# Designing a minibinder for a Solanum KIB1-4 beta-propeller domain-containing protein

Target sequence: MVVAEVACPVPLLMLAEKPGKEESREFFDLIKGVTYTMNFPELVGKRCLGVGIPGWIFTADLKGNMNLFHLNSRCLIELPHMNTLENFDYDYHIEFEYYVEKALLSFDPHTNDGYILMINQGVPRSLAYWKPGNTGFITGLF

Starting binder: HRTIEISVEVDPEKKRLRIDAYIDSDDDEEVAEIITGLDRFARQVAKKIPKGEVEAGEETVINIAD

This is the structural model for those sequences.
Amino acid sequence: MVVAEVACPVPLLMLAEKPGKEESREFFDLIKGVTYTMNFPELVGKRCLGVGIPGWIFTADLKGNMNLFHLNSRCLIELPHMNTLENFDYDYHIEFEYYVEKALLSFDPHTNDGYILMINQGVPRSLAYWKPGNTGFITGLF
Amino acid sequence: HRTIEISVEVDPEKKRLRIDAYIDSDDDEEVAEIITGLDRFARQVAKKIPKGEVEAGEETVINIAD
């Protein structure tokens, strides 16, 4: 009997940071219906988004710092600051970490150094992308 | 290949739960299991809202490689 690991990435719902337990994150297993707790001090004070590549997430903090983070290896990739996005609001709203609505990676950074990160800004709505080596995001419709 | 994108927003003061889900998978059993899991999550949230045990926030799906 052979089990294909590529066919079994686990869909987990990462829950919001809990007051008093900021160094951990809860994950709800959508298949099993149970909750797991894992320790991630790297994620304190950060909003986390899935990026369509197993194990990788996009993070944003209240100061506009953005990163890619790999949950298993704890590999961290620094992204350009949020102020490189067109029409960025310099007043640093309390909802600053929610400025990016969605994030998608084209390839796994561990296996392909030619990956592209695409993000969707909320207001005004626009698309932006970043490639490794770029000092900022490029905003546009294509 | 498959794409699973889910966002969840809970507003306990307005007693609202919003789930936006895009599930594109050739595995019909996986799709059904994810829908069942979302229903379980929604029911757990619904039980907690009257008790004041729900925190406002967004949750998103991540995939973890084996």

All structures and binding outcomes here are computed predictions, and none comes from an assay.

## Step 1: R2->F and E59->R

Do R2->F and E59->R compromise predicted binding relative to the starting design, our first template?

Result: Yes, they do. In the template, binder loop residue R2 hydrogen-bonds to the target's P9 backbone, and E59, in strand 3, lies against target L13, M14 and L15. Phenylalanine cannot form that side-chain bond, but the variant has no reliable pose to confirm a cause.

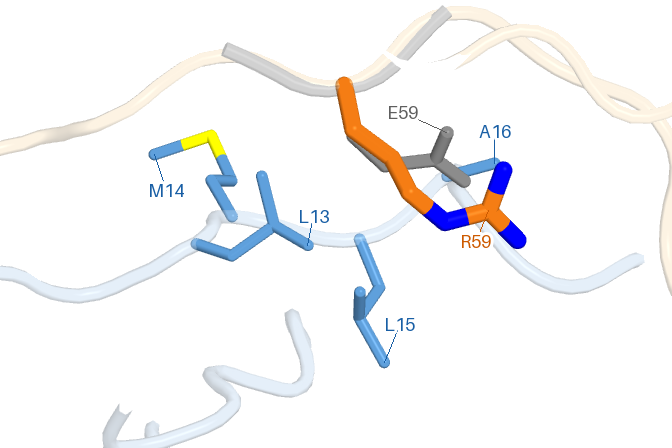
E59->R beside target L13, M14, L15 and A16, with the old side chain gray, the new one orange and target residues blue. These views use one predicted model apiece and draw its polar contacts as dashes; some don't hold up in repeat predictions, and the text doesn't count them.

## Step 2: F41->M and E58->A

Where does the F41->M, E58->A variant land relative to the template?

Result: Below it, by prediction. The binder's helical F41 touches target L13, L15 and F28, while its E58 forms a salt bridge with target R47. Both replacements offer less surface for packing, though the variant's placement is too uncertain to tell which matters.

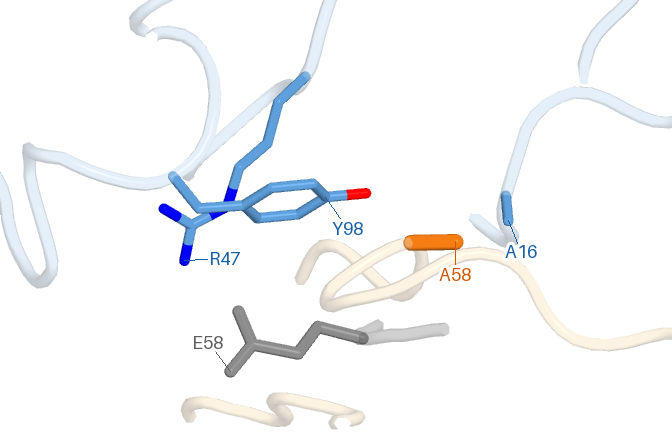
E58->A with target A16, R47 and Y98.

## Step 3: E59->S and N63->L

How would you describe the predicted impact of E59->S and N63->L on binding?

Result: Positive, most likely. In binder strand 3, S59 keeps target L13 and L15 but releases M14. L63 retains the backbone bond to target G55 and contact with P54, trading P9 for P11 and G52. Leucine plausibly suits these nonpolar prolines better than asparagine. This variant becomes the template.

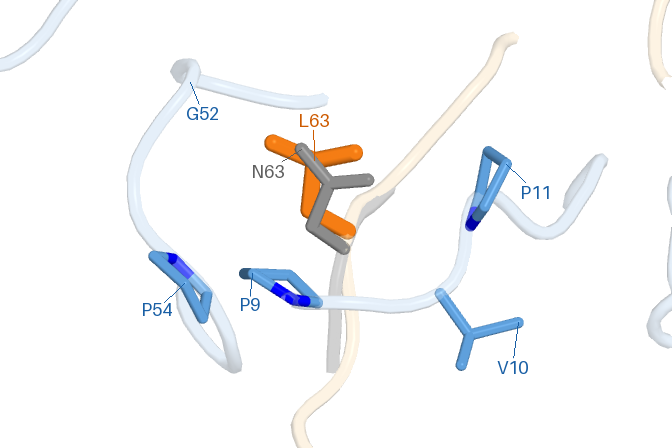
N63->L with target P9, V10, P11, G52 and P54.

## Step 4: L38->W and Q44->G

How would binding shift if the binder took on L38->W and Q44->G?

Result: It would likely weaken sharply. The binder's helix rests L38 on target L30, while Q44 only grazes the target. Tryptophan may crowd the site and glycine may loosen the helix, but no dependable pose emerges.

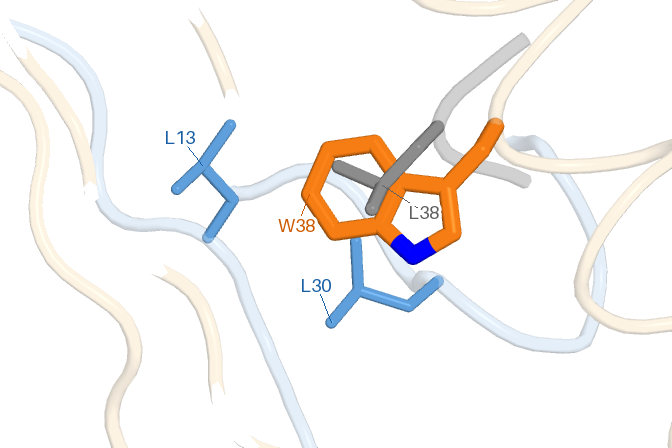
L38->W with target L13 and L30.

## Step 5: F41->R and I64->M

Do F41->R and I64->M compromise predicted binding?

Result: Yes, severely. Binder F41 and I64 both meet hydrophobic target residues, the latter touching L12 and bonding to the V10 backbone. Arginine's charge probably suits the patch under F41 poorly, although the model cannot place this variant with confidence.

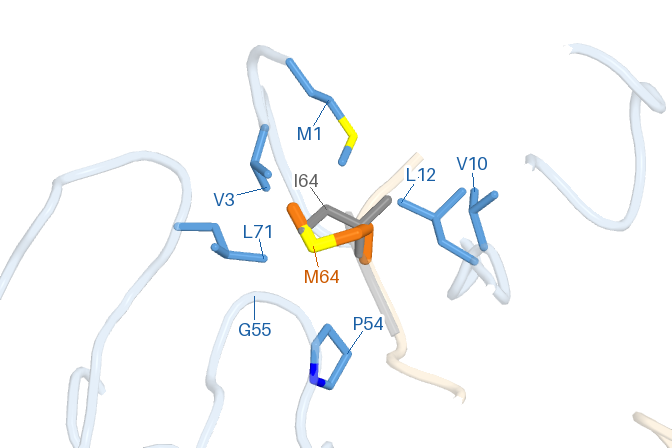
I64->M with target M1, V3, V10, L12, P54, G55 and L71.

## Step 6: E58->H and I62->V

Where does the E58->H, I62->V variant land in the predictions?

Result: Above the template, which it replaces. Binder H58 gives up the salt bridge to target R47 and leans on R47 and L49, while binder E9 takes over the charge pairing. The smaller V62 keeps its backbone bond to target L12 and exchanges I57 for L71. Either mutation could supply the gain.

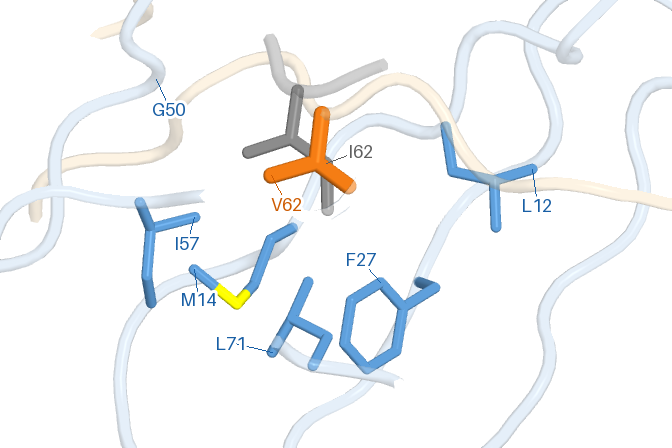
I62->V with target L12, M14, F27, G50, I57 and L71.

## Step 7: F41->L and E55->N

How would you describe the modelled impact of F41->L and E55->N?

Result: Negative, most likely. Binder L41 keeps target F28 but loses L13 and L15, whereas loop residue 55 still touches target P19. The aromatic ring seems needed to span the hydrophobic patch.

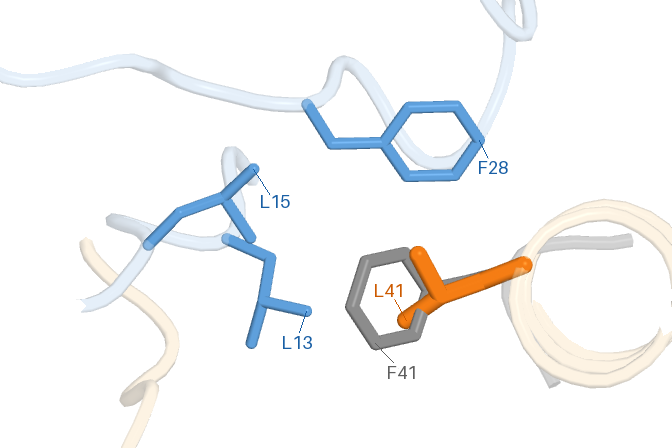
F41->L with target L13, L15 and F28.

## Step 8: R40->L and S59->K

How would binding shift with R40->L and S59->K?

Result: It is expected to weaken. The binder's helical position 40 still meets target F28 and G33, and K59 adds M14. However, binder E9 loses its salt bridge, and H58 and V62 lose target L49 and L12. A long side chain at 59 may unsettle the strand.

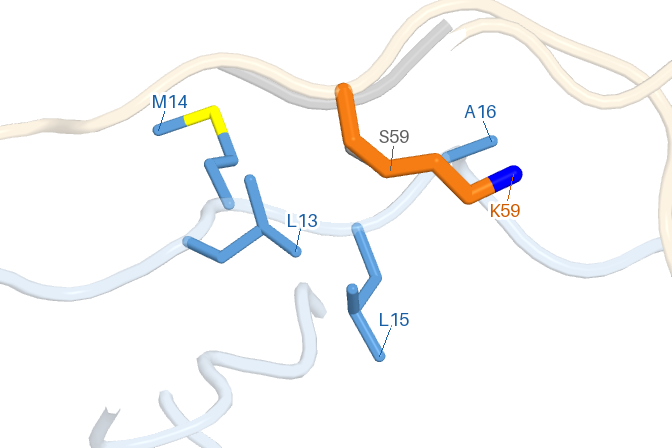
S59->K with target L13, M14, L15 and A16.

## Step 9: E30->K and E55->R

Do E30->K and E55->R compromise predicted binding?

Result: Yes, substantially. The binder's helical position 30 brushes target C8 instead of I31, and R55 stays on target P19. Elsewhere, binder R2 loses its hydrogen bond. These small shifts explain little, so the double charge reversal may be responsible.

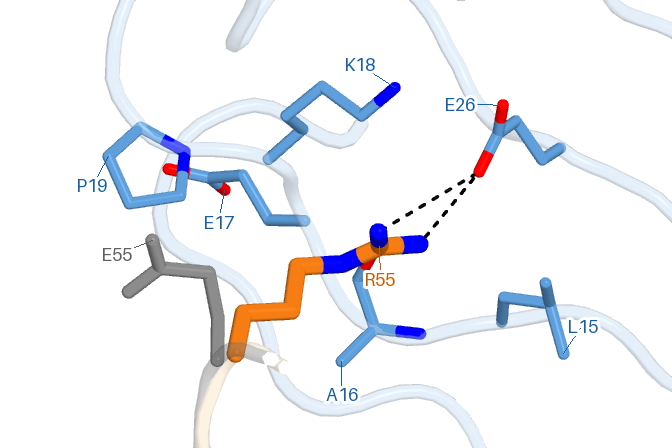
E55->R with target L15, A16, E17, K18, P19 and E26.

## Step 10: E5->Q and I6->L

Where does the E5->Q, I6->L variant land in the predictions?

Result: Far below the template. In binder strand 1, Q5 skims more of the target than the L104 that glutamate grazes, and L6 slips off target L13. Binder E9 loses its salt bridge, but the contacts hardly account for so large a drop.

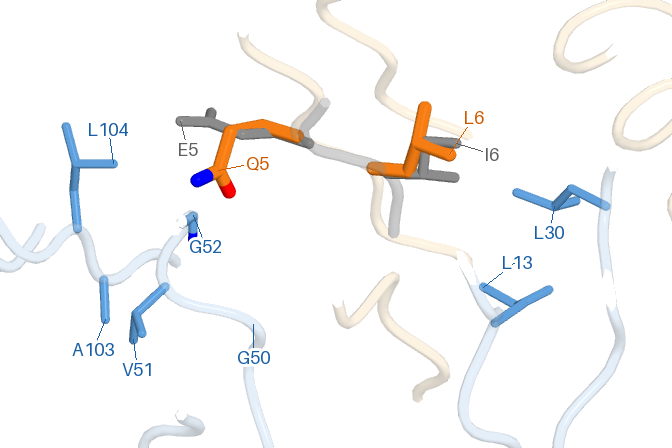
E5->Q and I6->L with target L13, L30, G50, V51, G52, A103 and L104.

## Step 11: E5->K and E9->Q

How would you describe the predicted impact of E5->K and E9->Q?

Result: Strongly negative. Binder K5 gains a hydrogen bond to the target's A103 backbone, but neutral Q9 loses the salt bridge to target R47. Added positive charge near target R47 and K102 may outweigh the new bond.

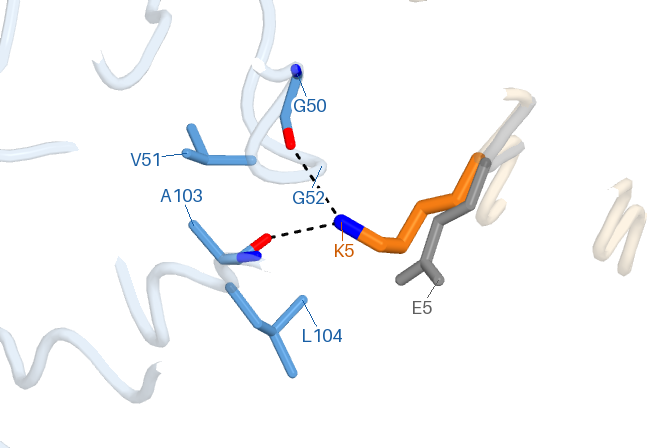
E5->K with target G50, V51, G52, A103 and L104.

## Step 12: R2->H and E33->D

How would binding shift with R2->H and E33->D?

Result: It would probably weaken greatly. Binder H2 loses the hydrogen bond to target P9, perhaps for lack of reach. D33 keeps target I31, though aspartate generally supports a helix less well than glutamate.

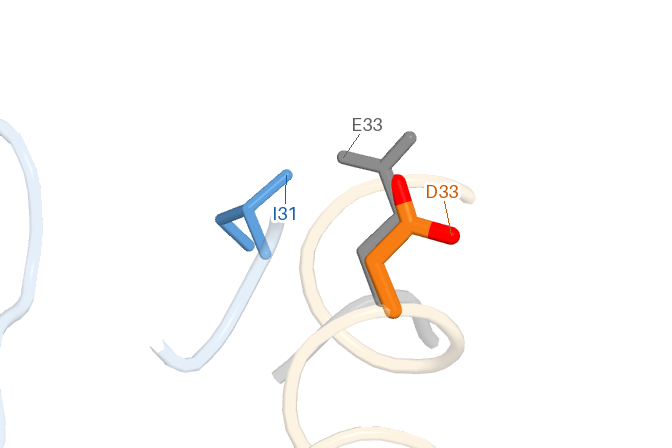
E33->D with target I31.

## Step 13: R40->L and Q44->N

Do R40->L and Q44->N compromise predicted binding?

Result: No, the variant roughly matches the template, which stays. Binder L40 loosens contact with target F28 and G33, and N44 loses a faint touch on F28. Both positions look peripheral, making S59->K the likelier liability in step 8.

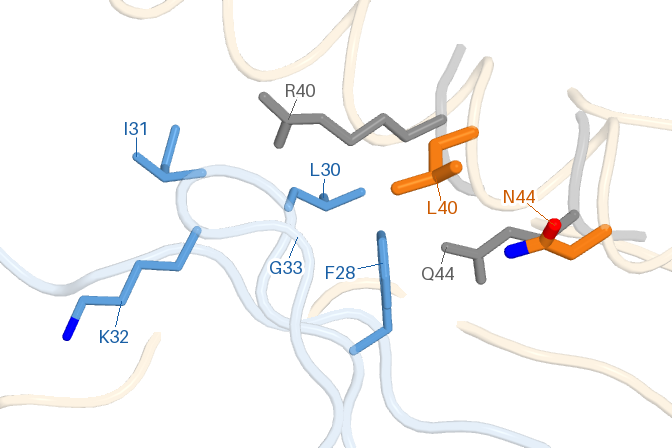
R40->L and Q44->N with target F28, L30, I31, K32 and G33.

## Step 14: E33->V and E55->M

Where does the E33->V, E55->M variant land in the predictions?

Result: Below the template. The two binder positions keep target I31 and P19, so greater hydrophobicity brings no new partners. Losses elsewhere, including binder E9's salt bridge, may contribute.

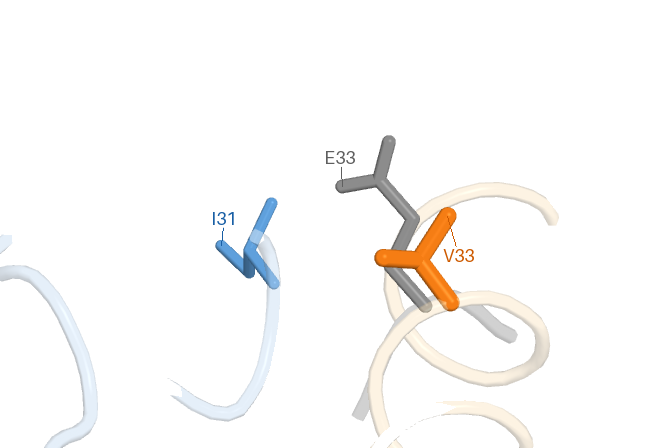
E33->V with target I31.

## Step 15: E5->M and S7->D

How would you describe the computed impact of E5->M and S7->D?

Result: Positive, most likely. Where binder E5 only grazes target L104, methionine settles against V51, G52 and L104. Binder D7 approaches target L49 and K102, and binder D20 gains a salt bridge to K102. Nonpolar packing and complementary charge may both help. This is the new template.

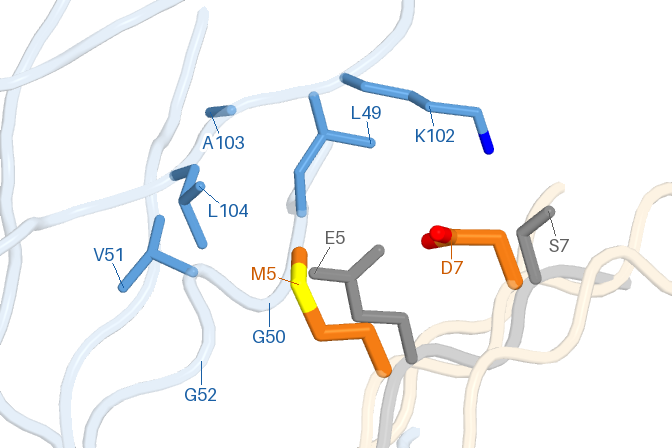
E5->M and S7->D with target L49, G50, V51, G52, K102, A103 and L104.

## Step 16: T3->L and I64->L

How would binding shift with T3->L and I64->L?

Result: It would probably strengthen. In binder strand 1, L3 reaches target G52, where threonine has no steady partner. Binder L64 preserves the V10 backbone bond and contacts with target L12 and L71. The added contact is a plausible but unisolated cause, and both mutations enter the template.

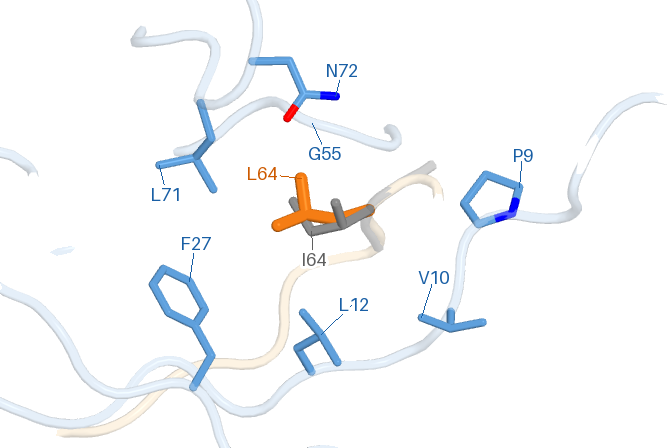
I64->L with target P9, V10, L12, F27, G55, L71 and N72.

## Step 17: E9->D and L63->I

Do E9->D and L63->I compromise predicted binding?

Result: Yes. Binder position 9 remains in faint contact with target R47, and I63 adds target P9 to P11 and P54. The contacts leave the decline unexplained.

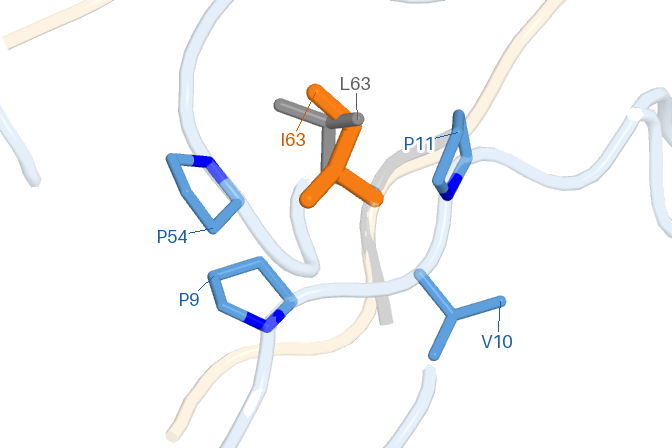
L63->I with target P9, V10, P11 and P54.

## Step 18: L38->T and L63->F

Where does the L38->T, L63->F variant land in the predictions?

Result: Below the template. Binder T38 keeps little hold on target L30. F63 adds target P9, but binder R2 loses its hydrogen bond, and T60 and V61 lose target M14 and P11. The bulky ring may displace its neighbours.

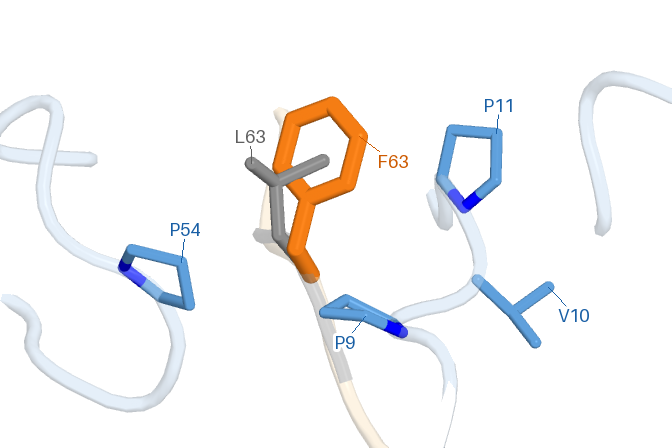
L63->F with target P9, V10, P11 and P54.

## Step 19: R2->L and I34->F

How would you describe the predicted impact of R2->L and I34->F?

Result: Negative, most likely. The binder's helical F34 adds target I31 to P11, and binder H58 gains a backbone bond to target A16. But L2 cannot replace arginine's hydrogen bond to target P9, a loss that may outweigh both gains.

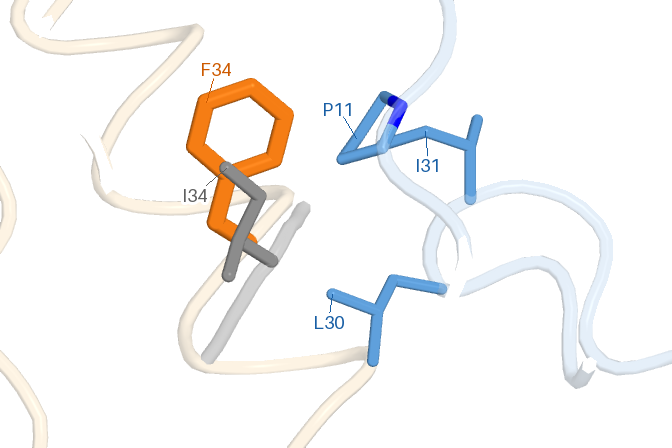
I34->F with target P11, L30 and I31.

## The final design

The best design comes from step 16 and is predicted to bind far better than the start. It carries T3->L, E5->M, S7->D, E58->H, E59->S, I62->V, N63->L and I64->L.

Final binder: HRLIMIDVEVDPEKKRLRIDAYIDSDDDEEVAEIITGLDRFARQVAKKIPKGEVEAGHSTVVLLAD

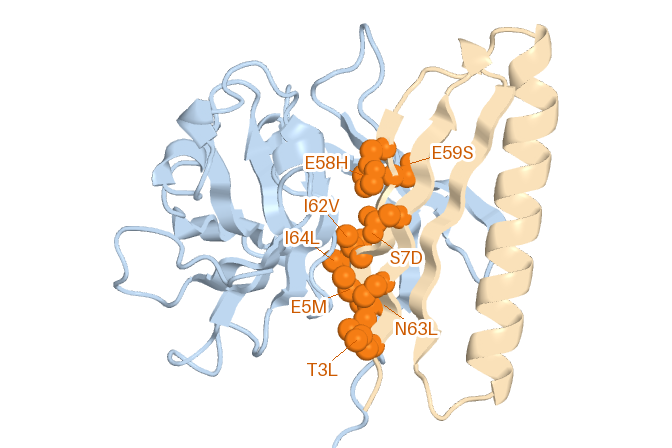
The final complex, with the target pale blue, the binder pale orange and side chains that differ from the start as orange spheres.

## What this target wants

The predictions favor a binder strand whose positions 60, 62, 63 and 64 form backbone bonds with target M14, L12, G55 and V10. Along it, they prefer histidine at 58, a small residue at 59, and valine, leucine and leucine at 62 to 64. The binder's helix does best with F41 over target L13, L15 and F28, and L38 against target L30.

Nonpolar binder L3 and M5 cover target V51, G52 and L104, acidic D7 and D20 pair with target K102, and R2 bonds to the target's P9 backbone.

The predictions discourage replacing binder R2, L38, F41 or E55, placing long basic residues at 59, and using glutamine or lysine at 5. Because every mutation comes with a partner, these single-position preferences remain inferences.